The starting design is a 71-residue minibinder that lays two helices against a periplasmic protein from Caballeronia. Every structure and every effect described here is computed, and none is measured.

Target sequence: MKVPVPEPHISTDKQALSFAIDWRGESVTCVVTRGCLEVFFWLPPDADDSRLVSVFRDGFARIEAVARRKLRAQPTSQVRLTEGDFSNG

Starting design: SIEEIFEEFRKIRKVLEKIQVALKSMHYKLKKQGLEGSEIFKEVRKMQKELQKIWNIYEVALEDLEEIDEQ

The predicted pose of the binder on its target:
């Protein structure tokens, strides 16, 4: 069952995207860093906001799955995804 | 067994990671040769996009299995 990709919010410094996911009936605020998108999702280093959102959308299923894995290990209302979260299984 | 299925996922992950390394290497080498505008570079970018789609499916499937295994 697929859920629409949430609309992300780009941080003021342009170094992170925040978005909400539903996990076990609760809304969890997630943050994924620009560095993650550059290293693991092919984001060009000079990408503008439109390209940043597009790359996020294209990779959202992976991003959400990684977030859910991290939440399972460490339940919280806010989760931050960094490069280490994508480099191991 | 569920553990055997996890082992197959681990094998698949290693293959995906190798492909990603190779595509990063191809991207860099084509850029170094001044071929960013070439049809070859466009095809490498297309392979990167297709690999991203595969990663999406892989991570979702693995997370589903992890959830089943938890309970």
């Amino acid at each position: 069952m697929k859920v629409p990709v949430p609309e992300p919010h780009i941080s003021t410094d342009k170094q992170a995207l925040s978005f909400a996911i539903d996990w076990r009936g609760e809304s969890v605020t997630c943050v994924v860093t620009r560095g993650c998108l550059e290293v693991f999702f092919w984001l060009p280093p000079d990408a503008d906001d439109s390209r940043l959102v597009s790359v996020f959308r294209d990779g959202f299923a992976r991003i959400e799955a990684v977030a859910r894995r991290k939440l399972r290990a460490q339940p919280t209302s806010q989760v931050r995804l960094t490069e280490g979260d994508f480099s191991n299984g | 067994s569920i553990e055997e299925i996890f082992e197959e996922f681990r094998k698949i992950r290693k293959v995906l990671e190798k492909i990603q390394v190779a595509l990063k290497s191809m991207h860099y080498k084509l850029k170094k040769q001044g071929l960013e505008g070439s049809e070859i570079f466009k095809e490498v970018r297309k392979m990167q996009k297709e690999l991203q789609k595969i990663w999406n499916i892989y991570e979702v499937a693995l997370e589903d299995l992890e959830e089943i295994d938890e309970q």

The binder's second helix supplies most of the interface. Its Glu59, Glu63, Glu66, Glu67 and Glu70 form salt bridges across a basic patch made of target Arg24, Arg62, Arg68, Arg69 and Arg72. Nearby, binder Trp55 rests on target Arg62, binder Val60 meets target Ala61, and binder Asn56 hydrogen-bonds to the target backbone. At the other end, binder Gln20, Lys24 and Gln48 gather around Trp42 in a target loop. This design is the first template, meaning the best design so far, on which each variant is built and against which it is judged.

The first variant changes glutamate 66 to valine, and is classed as reducing predicted affinity. Binder Glu66 lies against target Arg69 and pairs with both Arg69 and Arg72, whereas valine only touches Arg72. The neighbouring binder Glu67 also loses its bridge to target Arg68. A nonpolar contact seems a poor substitute for charge pairing here.

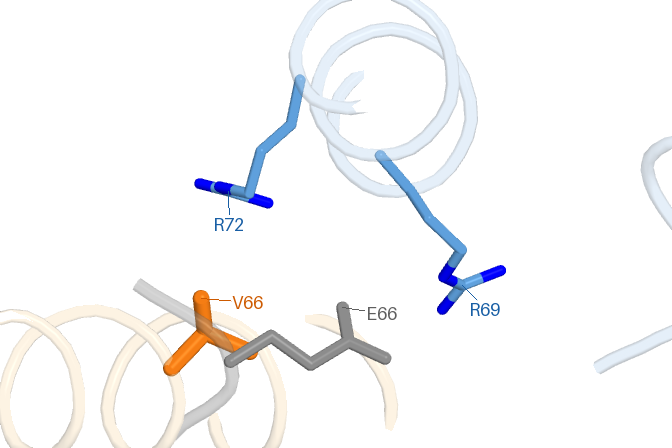
Glutamate 66 (gray) to valine (orange), with target Arg69 and Arg72 in blue. Each close-up shows one of several predicted models, with close polar atoms joined by dashes; the discussion ignores those that don't recur across predictions.

Our model suggests that changing arginine 13 to alanine greatly hinders recognition of the target. Binder Arg13, on the first helix, sits close to the like charges of target Arg62 and Arg69, so removing it might look helpful. With alanine, however, the binder cannot be placed reliably. The original contacts do not explain this.

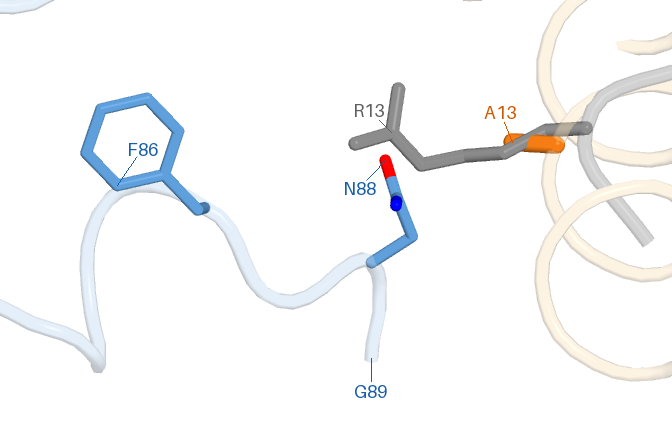
Arginine 13 to alanine, with target Phe86, Asn88 and Gly89.

The sequence that changes glutamine 20 to histidine is predicted to bind the target more tightly. On the first helix, glutamine simply leans on target Trp42. Histidine keeps that contact, reaches target Phe40 and hydrogen-bonds to the backbone of target Val39, although binder Lys24 comes away from the tryptophan. A flat ring with polar nitrogens plausibly suits a site offering both aromatic surface and exposed backbone. This variant becomes the template.

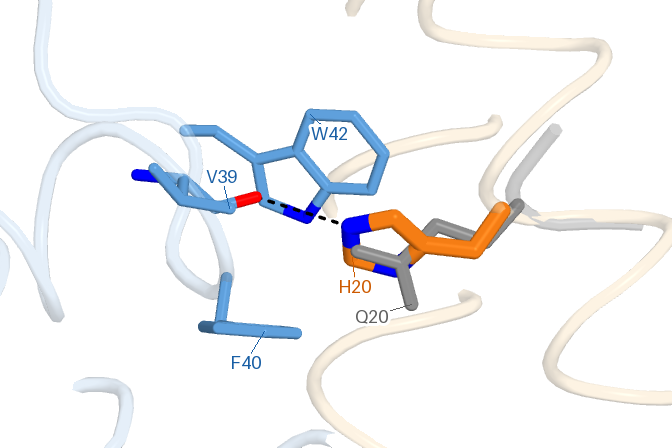
Glutamine 20 to histidine, with target Val39, Phe40 and Trp42.

Changing glutamate 59 to leucine together with glutamate 66 to serine badly hurts modelled binding. In the template, binder Glu59 bridges to target Arg62 and Arg69, and binder Glu66 to target Arg69 and Arg72. Neither replacement is charged, and no dependable arrangement of the complex emerges. The loss cannot be divided between the two changes from this variant.

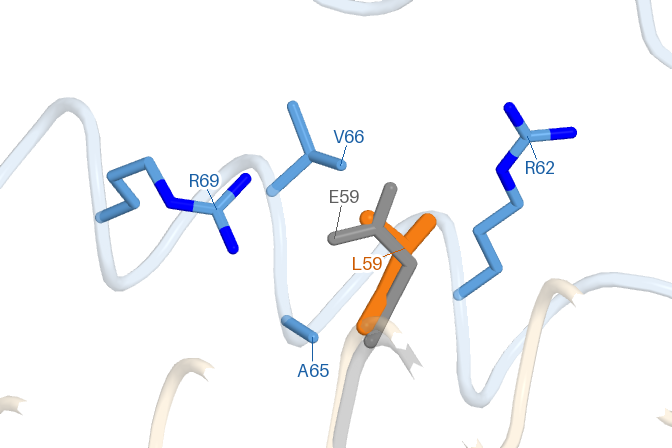
Glutamate 59 to leucine, laid onto the template's pose, with target Arg62, Ala65, Val66 and Arg69.

For the arginine 13 to glutamine variant, the computed strength of binding shrinks. In the current template, binder Arg13 touches target Gly89. Glutamine removes the like-charge pairing and touches target Asn88 instead, while binder Gln52 loses contact with target Gly59. Taken with the alanine result, this suggests that arginine's bulk or reach is worth more than its charge costs.

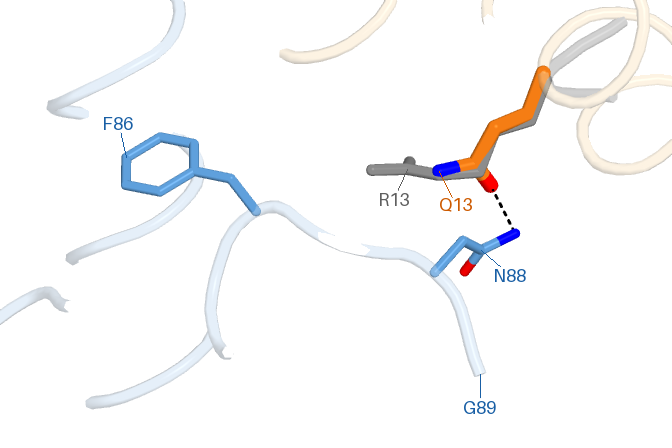
Arginine 13 to glutamine, with target Phe86, Asn88 and Gly89.

Upon changing glutamate 59 to arginine and glutamate 67 to asparagine, the complex is expected to form far less readily. The first change puts a positive charge where an acid paired with target Arg62 and Arg69. The second removes an acid that paired with target Arg68 and Arg72. The binder's position becomes uncertain, probably through repulsion and lost attraction, though neither change is tested alone.

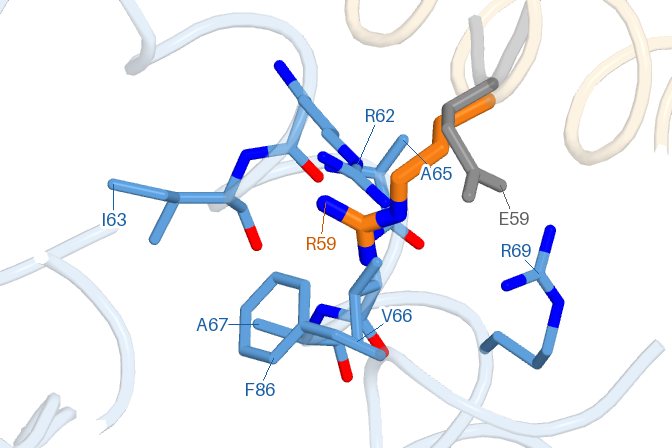
Glutamate 59 to arginine, laid onto the template's pose, with target residues including Arg62, Val66 and Arg69.

The next variant, glutamate 66 to tryptophan, is predicted to be affinity-reducing. The indole lies against target Arg72 but cannot replace the salt bridges to Arg69 and Arg72. Farther off, binder Leu23 leaves target Trp42, and binder Gln52 and Asn56 leave target Gly59. A large hydrophobic residue thus falls short as a small one does, which points to charge as the useful feature.

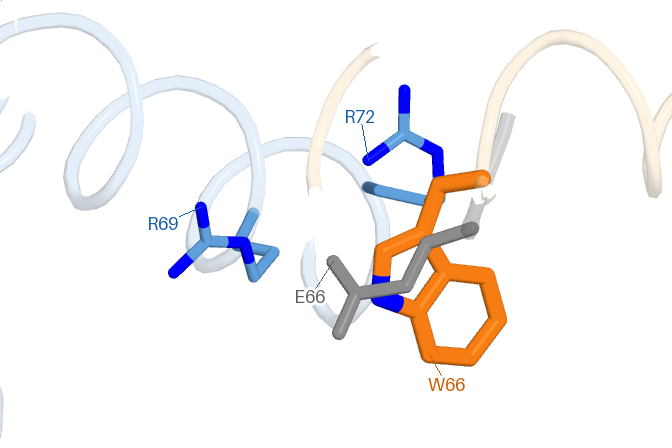
Glutamate 66 to tryptophan, with target Arg69 and Arg72.

The model suggests that changing glutamate 17 to threonine has little effect on recognition of the target. Binder Glu17, on the first helix, only grazes target Ser87, and threonine makes no consistent contact. Binder Leu23 slips off target Trp42 at no evident cost. The position appears peripheral, and the template keeps its glutamate.

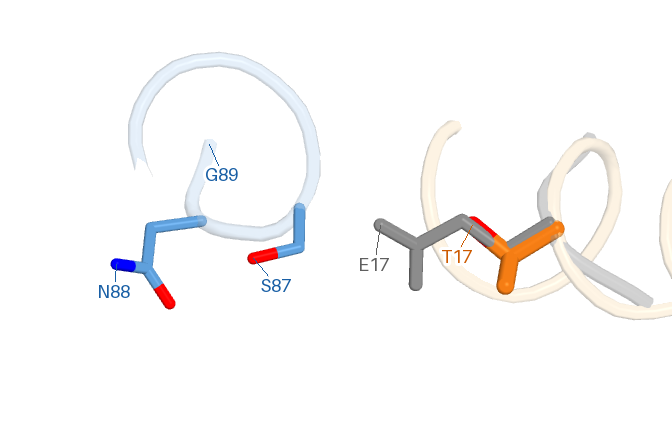
Glutamate 17 to threonine, with target Ser87, Asn88 and Gly89.

With glutamate 63 changed to tryptophan, the sequence is predicted to bind more loosely. Binder Glu63 sits on target Ala65 and Arg68 and forms salt bridges with Arg68 and Arg72. Tryptophan spreads over target Trp23, Arg68 and Arg72, and binder Glu66 gains packing on that last arginine, but binder Val60 loses target Ala61. The new packing apparently does not repay what is lost.

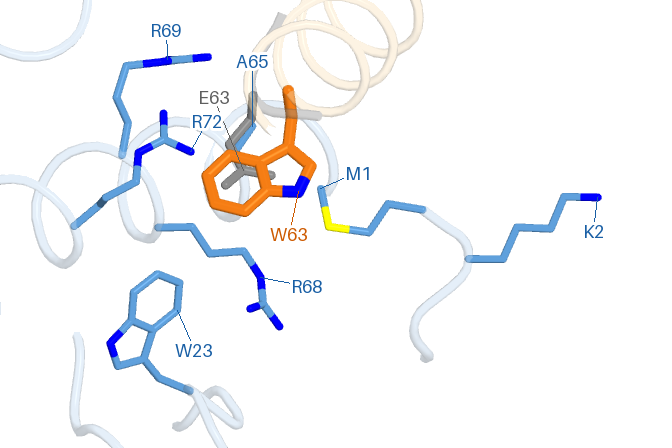
Glutamate 63 to tryptophan, with target residues including Trp23, Ala65, Arg68 and Arg72.

The valine 60 to glutamate change severely hurts predicted binding. Glutamate still touches target Ala61, but binder Asn56 loses target Gly59. Around target Trp42, binder Leu51 gains a contact, while binder Leu23 loses its packing and binder Gln48 its backbone hydrogen bond. A carboxylate facing alanine's methyl group probably pays for shedding water without gaining a charged partner.

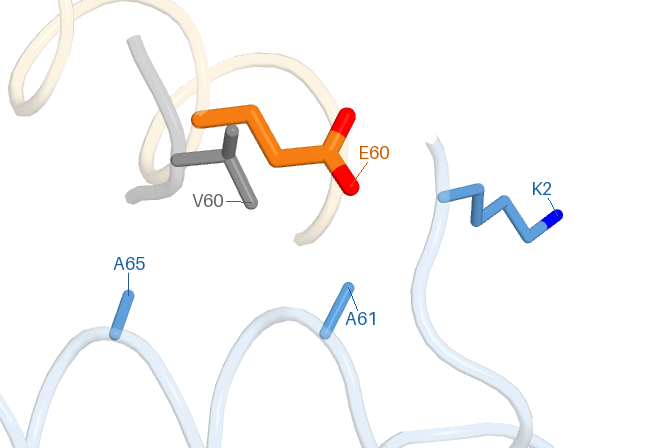
Valine 60 to glutamate, with target Lys2, Ala61 and Ala65.

For the valine 60 to glycine variant, modelled binding strength drops sharply. The side chain that met target Ala61 is gone, and the binder finds no trustworthy placement. Glycine may also loosen the second helix. Both replacements are consistent with a need for a compact nonpolar side chain here.

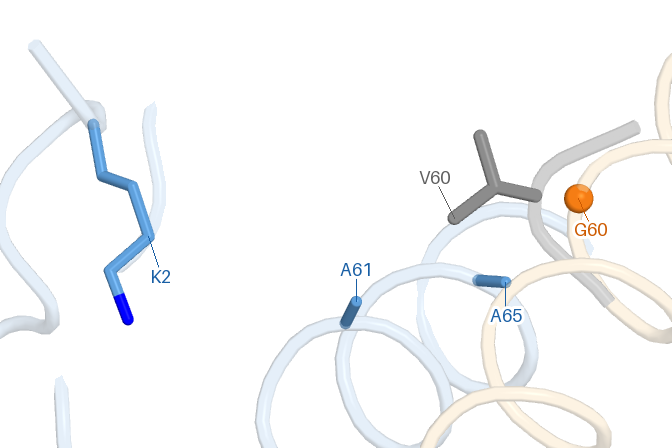
Valine 60 to glycine, with target Lys2, Ala61 and Ala65.

When glutamate 59 changes to glutamine, the complex is predicted to form much less readily. Glutamine has nearly the same shape but cannot make the salt bridges to target Arg62 and Arg69, and the binder no longer docks convincingly. So conservative a change argues that the negative charge itself matters, which also fits both double changes involving this position.

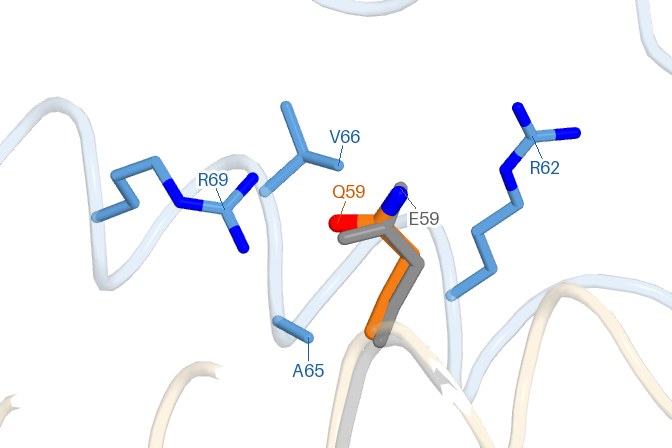
Glutamate 59 to glutamine, laid onto the template's pose, with target Arg62, Ala65, Val66 and Arg69.

A variant combining arginine 13 to phenylalanine with leucine 51 to aspartate is classed as enhancing predicted affinity. Binder Phe13 keeps the contact with target Gly89, offering bulk without a positive charge near the target's arginines. On the second helix, Leu51 only brushes target Trp42, whereas aspartate sits against it and forms a hydrogen bond. Binder Lys24 also returns to that tryptophan, while binder Asn56 loses target Gly59. Either change could account for the gain, and both enter the template alongside His20.

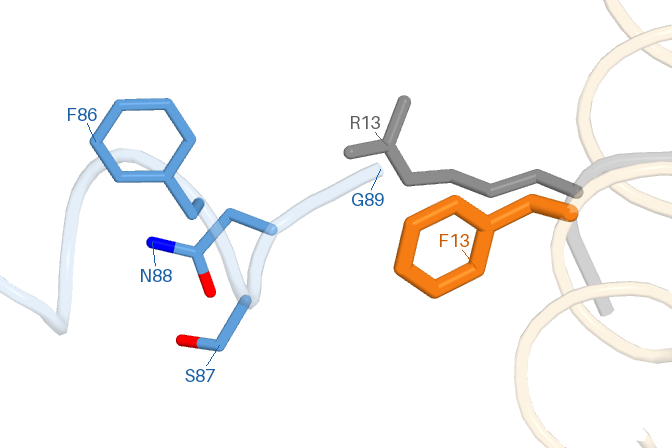
Arginine 13 to phenylalanine, with target Phe86, Ser87, Asn88 and Gly89.

Our model suggests that changing leucine 62 to glutamine strongly hinders recognition. Binder Leu62 hardly reaches target Arg69, and glutamine adds a hydrogen bond to it. However, binder Glu66 stops packing against that arginine, and binder Glu67 trades its bridge to target Arg24 for one to Arg68. The charged network may be disturbed, but these shifts do not readily explain so large a loss.

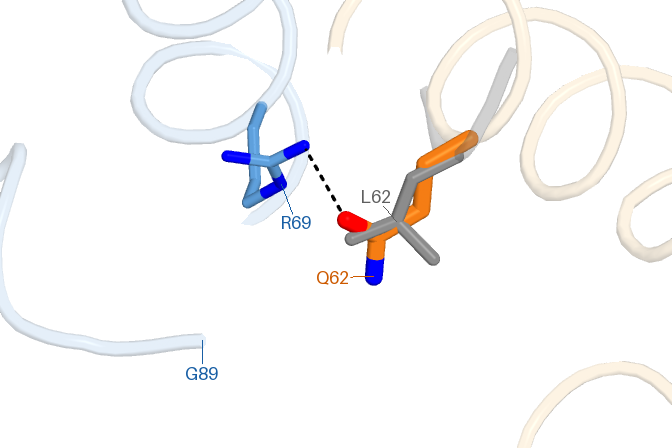
Leucine 62 to glutamine, with target Arg69 and Gly89.

The sequence that changes glutamate 63 to aspartate is expected to bind more tightly. The shorter acid preserves the packing on target Ala65 and Arg68 and the bridges to Arg68 and Arg72. Binder Leu62 now settles against target Arg69 and binder Glu67 gains a bridge to target Arg68, although binder Glu70 loses its bridge to target Arg72. Keeping the charge on a shorter side chain may let the helix seat better. Asp63 joins the template.

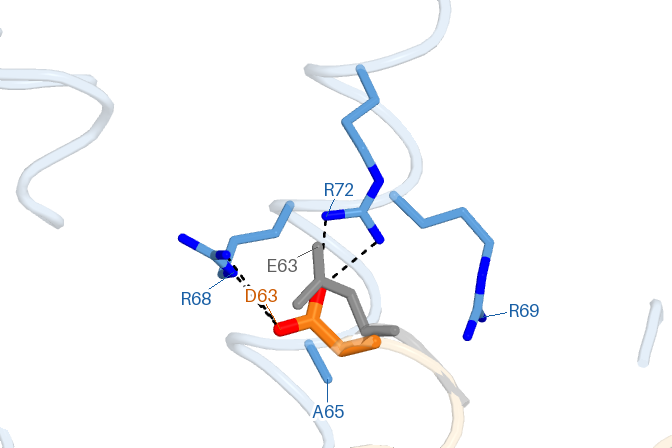
Glutamate 63 to aspartate, with target Ala65, Arg68, Arg69 and Arg72.

The lysine 24 to arginine change is about neutral for computed binding. Binder Lys24 touches target Val39 and Trp42 and hydrogen-bonds to the Val39 backbone. Arginine retains only the tryptophan contact, where its broad cationic group may make up the difference. The template keeps lysine.

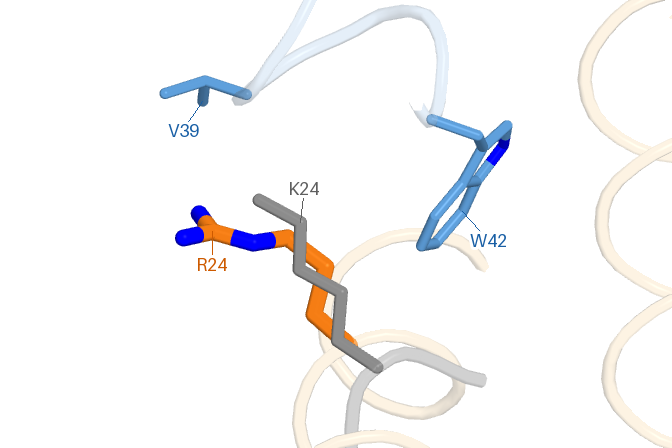
Lysine 24 to arginine, with target Val39 and Trp42.

The best design overall carries arginine 13 to phenylalanine, glutamine 20 to histidine, leucine 51 to aspartate and glutamate 63 to aspartate. It is predicted to bind far better than the starting design, and its interface is modelled with confidence.

Final design: SIEEIFEEFRKIFKVLEKIHVALKSMHYKLKKQGLEGSEIFKEVRKMQKEDQKIWNIYEVALDDLEEIDEQ

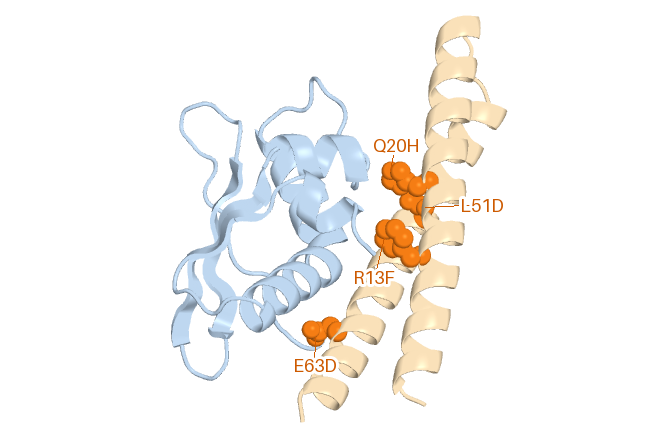
The whole final complex, with the target in pale blue, the binder in pale orange and the side chains that differ from the start as orange spheres.

Against this target, the predictions favor a binder with an acidic helix face opposite the arginine patch: glutamate at binder positions 59 and 66, and an acid at 63, preferably aspartate. Beside these acids they favor nonpolar residues, with valine at 60 against target Ala61 and leucine at 62 against target Arg69. Around target Trp42 they favor side chains that both pack and hydrogen-bond, most clearly binder His20. Binder Asp51 fits that pattern and position 13 seems to prefer bulk, but Asp51 and Phe13 are supported only as a pair. The changes to avoid, by the same predictions, are removing the negative charge at binder positions 59, 63 or 66, putting glutamate or glycine at 60 or glutamine at 62, and trimming position 13 to alanine or glutamine.